The target is a DUF1659 domain-containing protein from Clostridia.

Target sequence, which may be one domain of the protein: MAVTESSKVSVLRLKFAVGETSGGDIKYKRKDIKNVKADATKEDVYAVGKALSDLLETKADVIAKVDEADLEKSM

Starting antibody Fv, with heavy (H:) and light (L:) chains each numbered sequentially: VH: EVKLEESGGGLVQPGGSMKLSCAASGFTFSNNNMDWVRQSPEKGLEWVAEIESKKYNYAIHYAESVKGRFTVSRDDSKSSVYLQMNSLRAEDTGIYYCSGQALKYWGQGTLVTVSA VL: QVVLTQSPGIMSASPGEKVTITCSASSSVVLVYWFQQKPGTSPKLWIYSVSFLMSGVPARFRGSGSGTSYSLTISRMEAEDAATYYCQQNKNGLRTFGGGTKLEIK

Structure prediction before any mutation:
Amino acid sequence: MAVTESSKVSVLRLKFAVGETSGGDIKYKRKDIKNVKADATKEDVYAVGKALSDLLETKADVIAKVDEADLEKSM
Amino acid sequence: EVKLEESGGGLVQPGGSMKLSCAASGFTFSNNNMDWVRQSPEKGLEWVAEIESKKYNYAIHYAESVKGRFTVSRDDSKSSVYLQMNSLRAEDTGIYYCSGQALKYWGQGTLVTVSA
Amino acid sequence: QVVLTQSPGIMSASPGEKVTITCSASSSVVLVYWFQQKPGTSPKLWIYSVSFLMSGVPARFRGSGSGTSYSLTISRMEAEDAATYYCQQNKNGLRTFGGGTKLEIK
Repeated sequence: MAVTESSKVSVLRLKFAVGETSGGDIKYKRKDIKNVKADATKEDVYAVGKALSDLLETKADVIAKVDEADLEKSM
Repeated sequence: EVKLEESGGGLVQPGGSMKLSCAASGFTFSNNNMDWVRQSPEKGLEWVAEIESKKYNYAIHYAESVKGRFTVSRDDSKSSVYLQMNSLRAEDTGIYYCSGQALKYWGQGTLVTVSA
Repeated sequence: QVVLTQSPGIMSASPGEKVTITCSASSSVVLVYWFQQKPGTSPKLWIYSVSFLMSGVPARFRGSGSGTSYSLTISRMEAEDAATYYCQQNKNGLRTFGGGTKLEIK
């Protein structure tokens, strides 16, 4: 019995530092760009994220790729 | 209101040198990458050089056609970017635009003519 | 360097017609931009990162594509859309432009 991934979703996430929590952690505002191909390389996703950030007045502090999938049994 | 104003263009003989300047206002210059782009009837738009912001350690990239002959630089305290052009050739003739923030902002351009 | 070939070089369209301009890359790229230029003015960034419209760009414009094949589409031509359009890419920090497409109104 094998387990497969389904409903794969990848997003490009830009995170912007906007302050600190009372505990001293950085607060982030985020902007997600949906429908990133799951097989996109880290280099390509970063290049897109940097290009989007470079057009903004406030640059992104973090560029991330977020991957999510459902886990299901093979039938 | 964003303004980019190029200056320093003119007529120069082949093999000569010229320095272009671009003064910027209306956006945070020190946070942004800056580019030079030229335009001629023969070649259309042609990217020339980029100098990145301090965040990216002022990294510089050149078009192959100008590498070794042109030098881009910036002075964040004056919100200015410069293009030193040496060993000029007839094919360097064109309107030179200063552009900023990932080619979002453009100046009016300054004409460079390389002719005997 | 990546060579961008635009097609057609020149075209005319009547008001209300659908317009498609293509940009073909000599090798695969991930970021393509479109610029609009009218005579006597500087280029304007029109579409960034393949498909995102700059602020103030009419919704009738669309950018699409991947790999080596990209396009700019106008769903319904307007007189104000007459201009020259350039595609541009920035692989490995090296930007190149297409040769331009002059779009005229009939």

All structures and binding effects described here are computed predictions, not measurements.

What happens with H:Y105->S, which replaces a CDR-H3 tyrosine that hydrogen-bonds to target E57? The change is computed to be unfavorable, and the starting design stays the running best. The variant cannot be placed reliably on the target, so its contacts are unknown. One possibility is that the loop depends on the bulk of the aromatic ring to hold its shape.

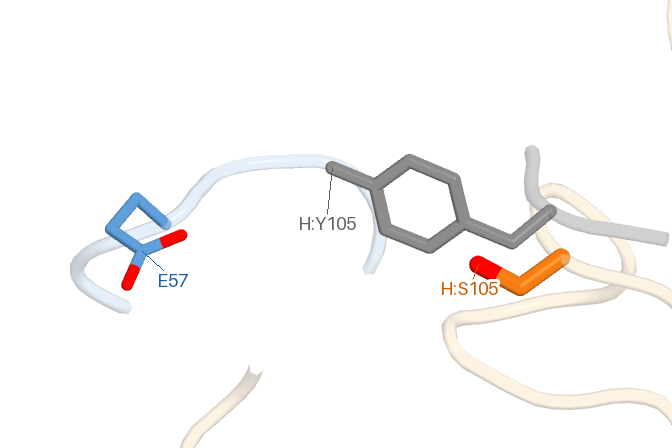
H:Y105->S near target E57, with the old side chain in gray, the new one in orange and the target in blue. Dashes in these pictures mark polar contacts in a single prediction; the discussion ignores those that don't recur across predictions.

How does H:Y105->F fare together with H:F27->Y, at a CDR-H1 position that only grazes target E57? Predicted binding is about the same, and neither change is kept. Neither new residue holds a steady contact, and H:N33 loses its hydrogen bond to target D54. Since phenylalanine also gives up the bond to E57, the ring at H:105 seems to matter more than the hydroxyl.

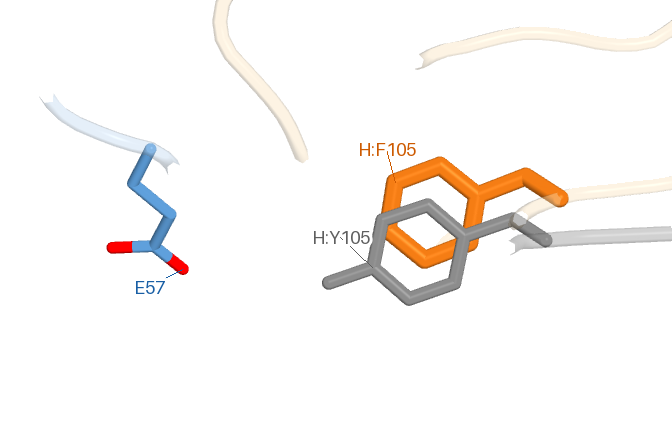
H:Y105->F near target E57.

What comes of pairing L:V30->L with L:Y48->R? The CDR-L1 valine rests against target D44, and the framework tyrosine lies on target L52 and L55. The pair is predicted to diminish binding greatly and is dropped. No dependable binding geometry emerges. A charged arginine may suit the two leucines poorly, or the longer residue at L:30 may crowd the helix, but the effects cannot be separated.

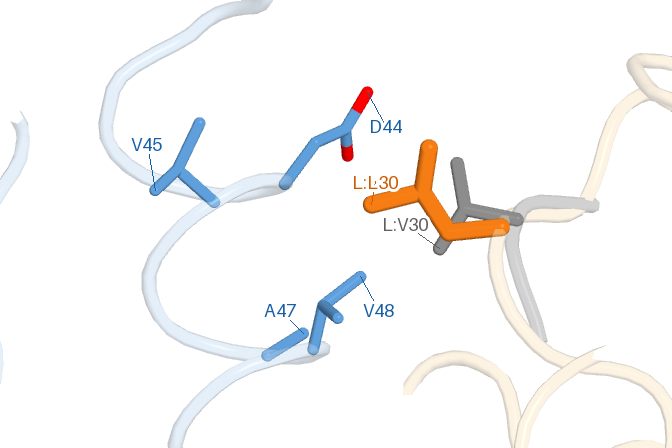
L:V30->L, overlaid on the earlier design's pose, with target D44, V45, A47 and V48.

What does H:K104->W do, where the CDR-H3 lysine just brushes target L55? It is computed to be strongly unfavorable, so the lysine stays. The model leaves the variant's placement uncertain. Although tryptophan often pairs well with leucine, its rigid rings may not fit a space that accommodates a slender, flexible lysine.

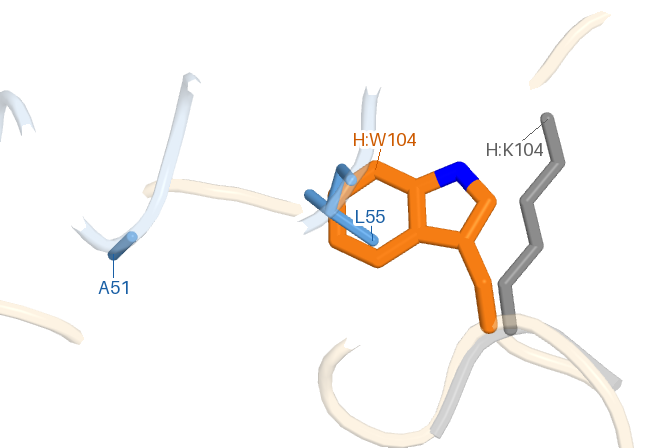
H:K104->W, overlaid on the earlier design's pose, with target A51 and L55.

How do H:Y105->K and L:Y33->K play out? The first tyrosine hydrogen-bonds to target E57, while the second, in CDR-L1, lightly touches target A51. Together the changes are predicted to diminish binding sharply, and both are discarded. There is no trustworthy pose to inspect. A lysine near E57 could in principle form a salt bridge, but losing two rings and bringing charge near a nonpolar patch may cost more.

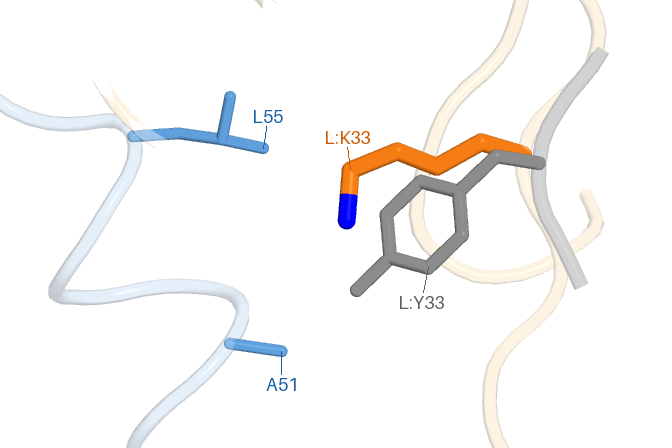
L:Y33->K, overlaid on the earlier design's pose, with target A51 and L55.

What follows from H:K55->R, at a CDR-H2 lysine that only skims target A60? This change is predicted to boost binding, and the variant becomes the running best. The arginine lies against target K59, and neighboring H:Y56 gains a hydrogen bond to target D54. Arginine and K59 are both positive, so the benefit probably comes from packing and the added bond.

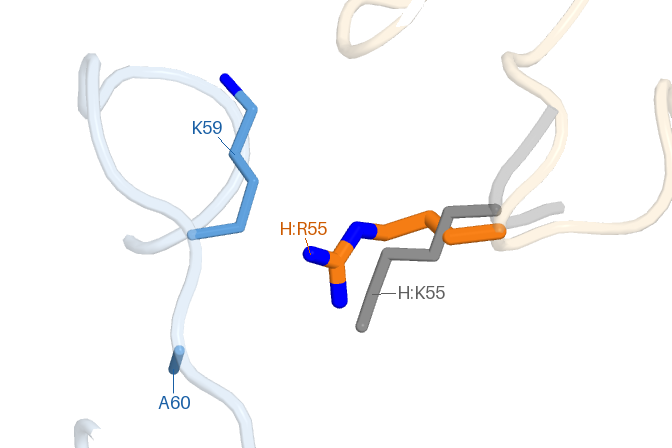
H:K55->R with target K59 and A60.

What about H:L103->Q with L:G93->N, at CDR-H3 and CDR-L3 positions that have no lasting contact with the target? The pair is computed to be favorable, and both changes join the running best. Neither new residue engages the target steadily. Elsewhere, H:T28 gains a hydrogen bond to target E57, L:Y48 gains one to the backbone of target A51, and H:K104 settles against target L55 as H:Q101 loses its packing there. The effect looks indirect, perhaps through loop shape, and either change could be responsible.

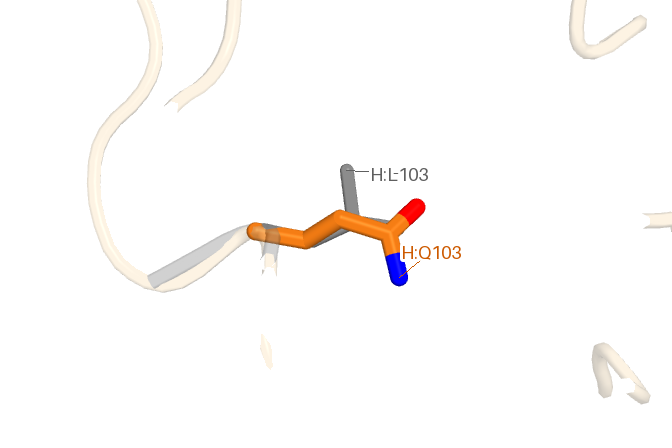
H:L103->Q, with no target residue near enough to be drawn.

How does the design respond to H:N33->H and H:R55->Y? The CDR-H1 asparagine hydrogen-bonds to target D54, and the arginine rests on target K59. The variant is computed to be unfavorable and is set aside. Histidine bonds to both target K50 and D54, but the new tyrosine finds no stable contact. H:Y56 also loses its bond to D54, and L:Y48 lets go of target A51. These losses plausibly outweigh what the histidine adds.

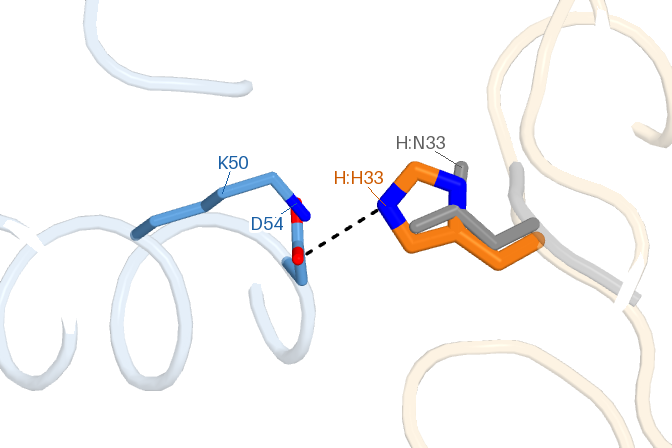
H:N33->H with target K50 and D54.

What is the effect of H:N32->D, where the CDR-H1 asparagine hydrogen-bonds to target K59? It is computed to be roughly neutral, so the asparagine remains. Aspartate forms a salt bridge with K59 but also sits near the negative target E57, and attraction and repulsion may cancel. In addition, H:Q101 trades its bond to the target L55 backbone for other contacts, and L:Y48 loses hold of target A51.

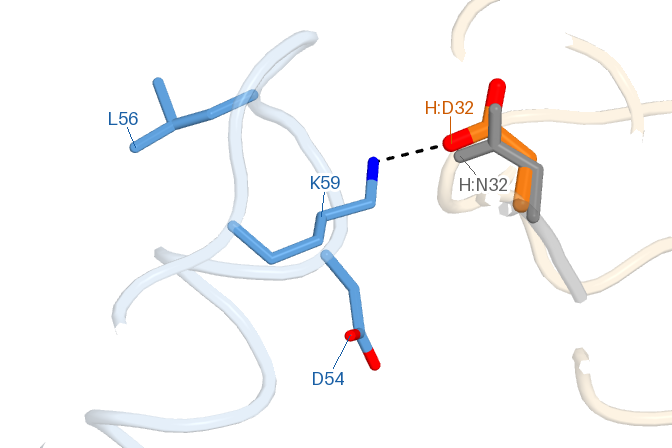
H:N32->D with target D54, L56 and K59.

Where do H:Y56->E and H:Q101->H lead? The tyrosine leans on target K50 and hydrogen-bonds to target D54, while the glutamine bonds to the backbone of target L55. Predicted binding hardly moves, and the running best stands. Glutamate makes a salt bridge with K50, and histidine packs against L55 while bonding to the backbones of target L55 and L56. However, H:E52 loses its own bridge to K50 and H:N33 its bond to D54, which suggests an even exchange.

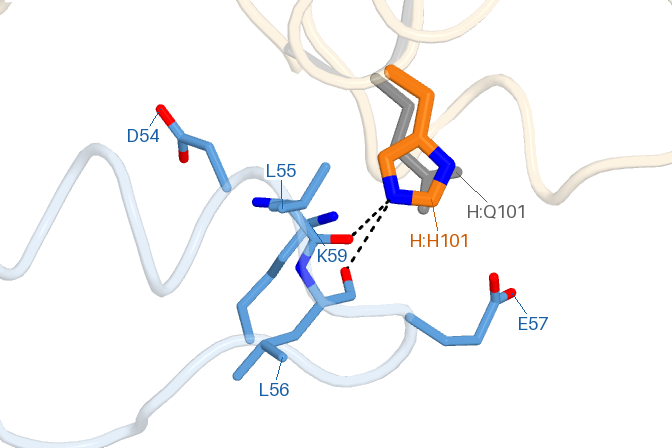
H:Q101->H with target D54, L55, L56, E57 and K59.

What does H:A102->V bring to a CDR-H3 position nestled against target D54 and L55? The computed effect is about neutral, and the change is not adopted. Valine touches the same two residues. Around it, gains such as H:Y56 packing against D54 come with losses such as the bond from H:T28 to target E57. The site appears to accept a little more bulk without rewarding it.

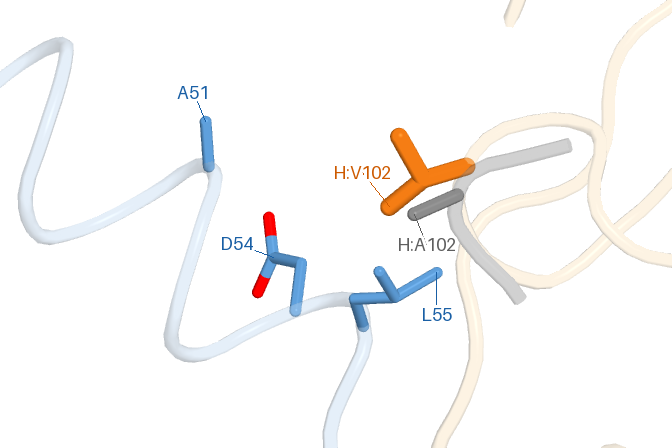
H:A102->V with target A51, D54 and L55.

What happens when H:N32->L, H:Q101->N and L:S51->L come together? The heavy-chain residues hydrogen-bond to target K59 and the target L55 backbone respectively, while the CDR-L2 serine has no regular partner on the target. The combination is computed to be highly unfavorable and is dropped. Neither leucine makes a steady contact, the new asparagine only grazes target D54, L55 and K59, and H:T28 loses its bond to target E57. Lost hydrogen bonds are a likely cause, since leucine's side chain cannot form them and asparagine has less reach than glutamine.

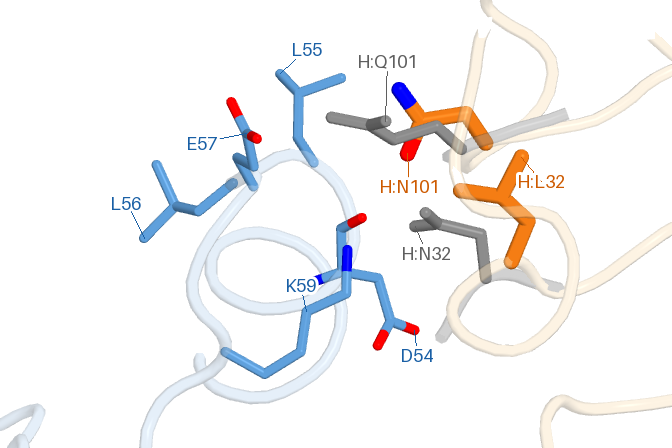
H:Q101->N and H:N32->L with target D54, L55, L56, E57 and K59.

How do H:N31->E, L:Y48->S and L:S49->V fare as a set? H:N31 brushes target K59, and L:S49 brushes target V48 and L52. L:Y48 covers target A51, L52 and L55 and bonds to the A51 backbone. The set is predicted to boost binding, and all three changes enter the running best. Valine now sits against A51 and L52, and H:Y56 adds packing on target D54. The glutamate still only skims K59, the new serine barely reaches L55, and H:K104 loses its packing on L55. Valine's nonpolar fit to the helix is a plausible source of the gain, though it is not tested alone.

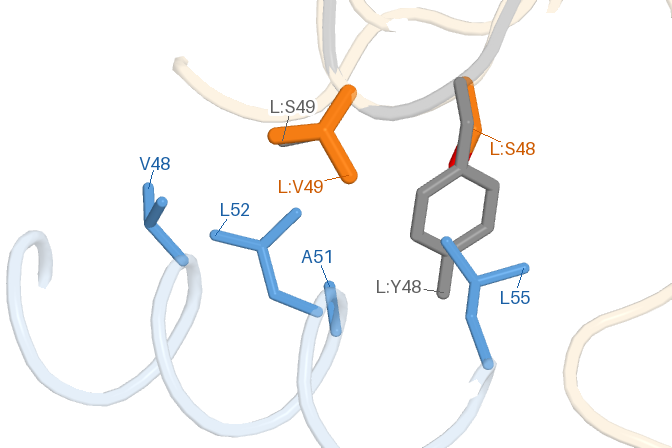
L:Y48->S and L:S49->V with target V48, A51, L52 and L55.

What results from H:N32->Q, H:E52->W and L:V49->F? The asparagine bonds to target K59, the CDR-H2 glutamate forms a salt bridge with target K50, and the valine contacts target A51 and L52. This variant is predicted to diminish binding by a wide margin and is not kept. Glutamine preserves the K59 bond, tryptophan lies on K50, and phenylalanine extends the valine's contacts to target L55. Yet the salt bridge is gone, H:Y56 leaves target D54, and L:F52 leaves target L52. The lost charge pair and displacement of neighbors by larger side chains may both contribute.

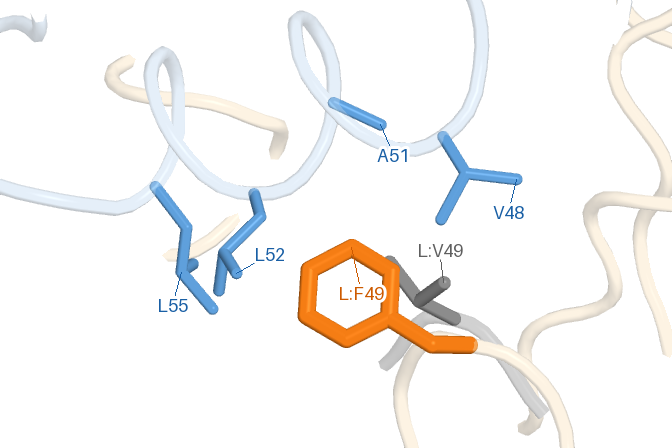
L:V49->F with target V48, A51, L52 and L55.

What does H:Q101->R do at the position that hydrogen-bonds to the target L55 backbone? Binding is predicted to stay about level, and glutamine is retained. Arginine keeps the backbone bond and rests against target E57, but its positive charge comes close to target K59. That repulsion may offset the extra contact.

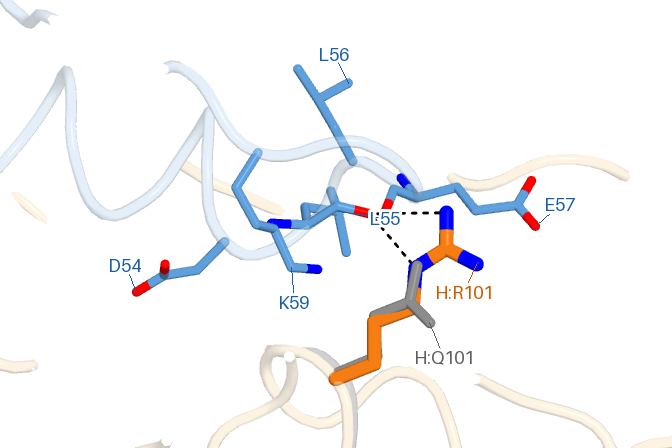
H:Q101->R with target D54, L55, L56, E57 and K59.

How does H:N32->W turn out, replacing the asparagine that bonds to target K59? It is computed to be very unfavorable, leaving the running best unchanged. Tryptophan makes no persistent contact, and H:Q101 loses its bond to the target L55 backbone. Because this change comes alone, it shows that H:32 itself is sensitive. The site probably needs a short polar side chain, which would also explain why aspartate is tolerated.

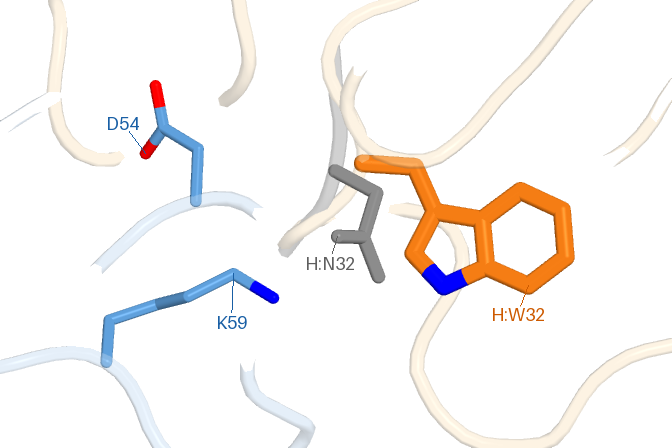
H:N32->W with target D54 and K59.

What if L:S48->Y restores the original tyrosine, where serine only just reaches target L55? The reversal is computed to make little difference, so serine stays. Tyrosine covers target L52 and L55 again, H:K104 regains its packing on L55, and H:Q101 bonds to target E57. These added contacts do not explain the flat outcome. The result does suggest that the earlier gain owes more to L:S49->V or H:N31->E than to removing the tyrosine.

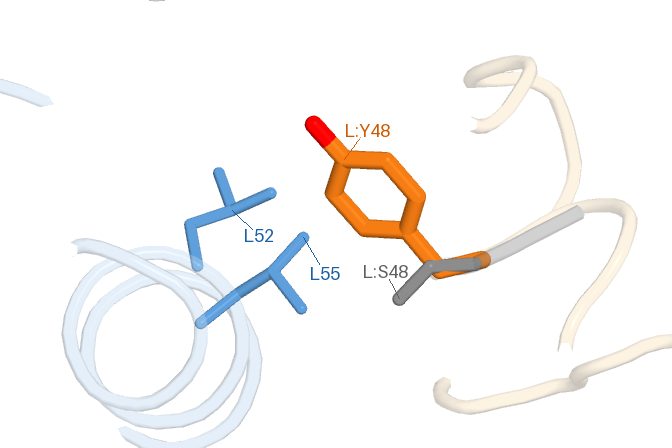
L:S48->Y with target L52 and L55.

What comes of H:A102->Y together with L:F52->Y? The alanine sits against target D54 and L55, and the CDR-L2 phenylalanine against target L52. The pair is predicted to diminish binding severely and is discarded. Both tyrosines keep those contacts, and H:Y102 also reaches target A51, so the contacts alone do not account for the drop. A large ring may strain the fit at H:102, or the added hydroxyl at L:52 may be poorly suited to its nonpolar surroundings.

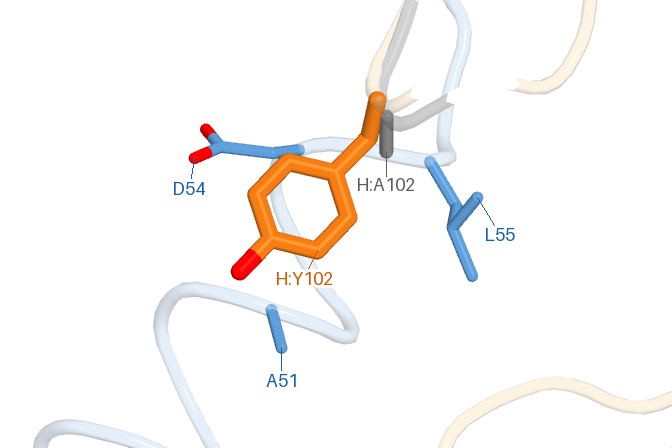
H:A102->Y with target A51, D54 and L55.

The best design overall carries H:N31->E, H:K55->R, H:L103->Q, L:Y48->S, L:S49->V and L:G93->N. It is computed to be far more favorable than the start, and its interface is modelled with confidence.

Final sequence: VH: EVKLEESGGGLVQPGGSMKLSCAASGFTFSENNMDWVRQSPEKGLEWVAEIESKRYNYAIHYAESVKGRFTVSRDDSKSSVYLQMNSLRAEDTGIYYCSGQAQKYWGQGTLVTVSA VL: QVVLTQSPGIMSASPGEKVTITCSASSSVVLVYWFQQKPGTSPKLWISVVSFLMSGVPARFRGSGSGTSYSLTISRMEAEDAATYYCQQNKNNLRTFGGGTKLEIK

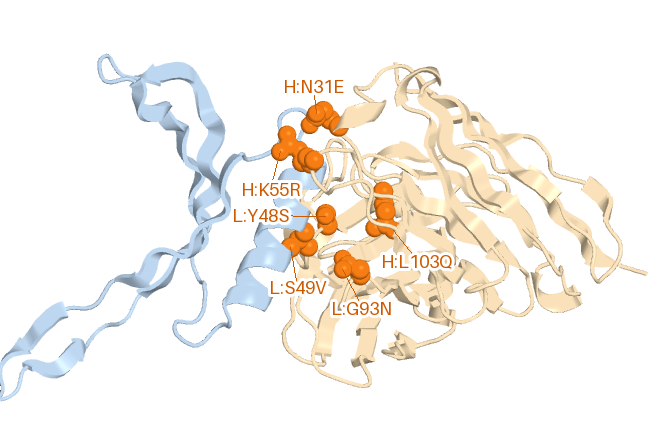
The final complex, with the target in pale blue, the binder in pale orange and side chains that differ from the start as orange spheres.

What, then, does this target want from a binder? The predictions favor nonpolar side chains along the helical surface formed by target A47, V48, A51, L52 and L55. L:V30, L:L31, L:V49, L:F52 and L:M54 supply them, along with a small residue, alanine or valine, at H:102. Either serine or tyrosine serves at L:48.

Beside that surface, the predictions favor well-placed polar partners: an acid at H:52 for target K50, hydrogen-bonding residues at H:33 and H:56 for target D54, and a short polar residue at H:32 for target K59, with arginine at H:55 packing against the same lysine. H:101 appears to need enough reach to bond to the target L55 backbone, as glutamine, histidine and arginine have. An aromatic ring seems preferred at H:105, and loop positions without direct contacts, such as H:103 and L:93, are worth exploring.

The predictions argue against tryptophan at H:32 or H:104 and serine at H:105. With less certainty, because the changes come in groups, they also discourage large rings at H:52, H:102 and L:49, and positive charges at L:33 and L:48 near the nonpolar surface. Adding charge near target E57 and K59 brings no computed gain when tried alone, probably because a side chain that attracts one repels the other.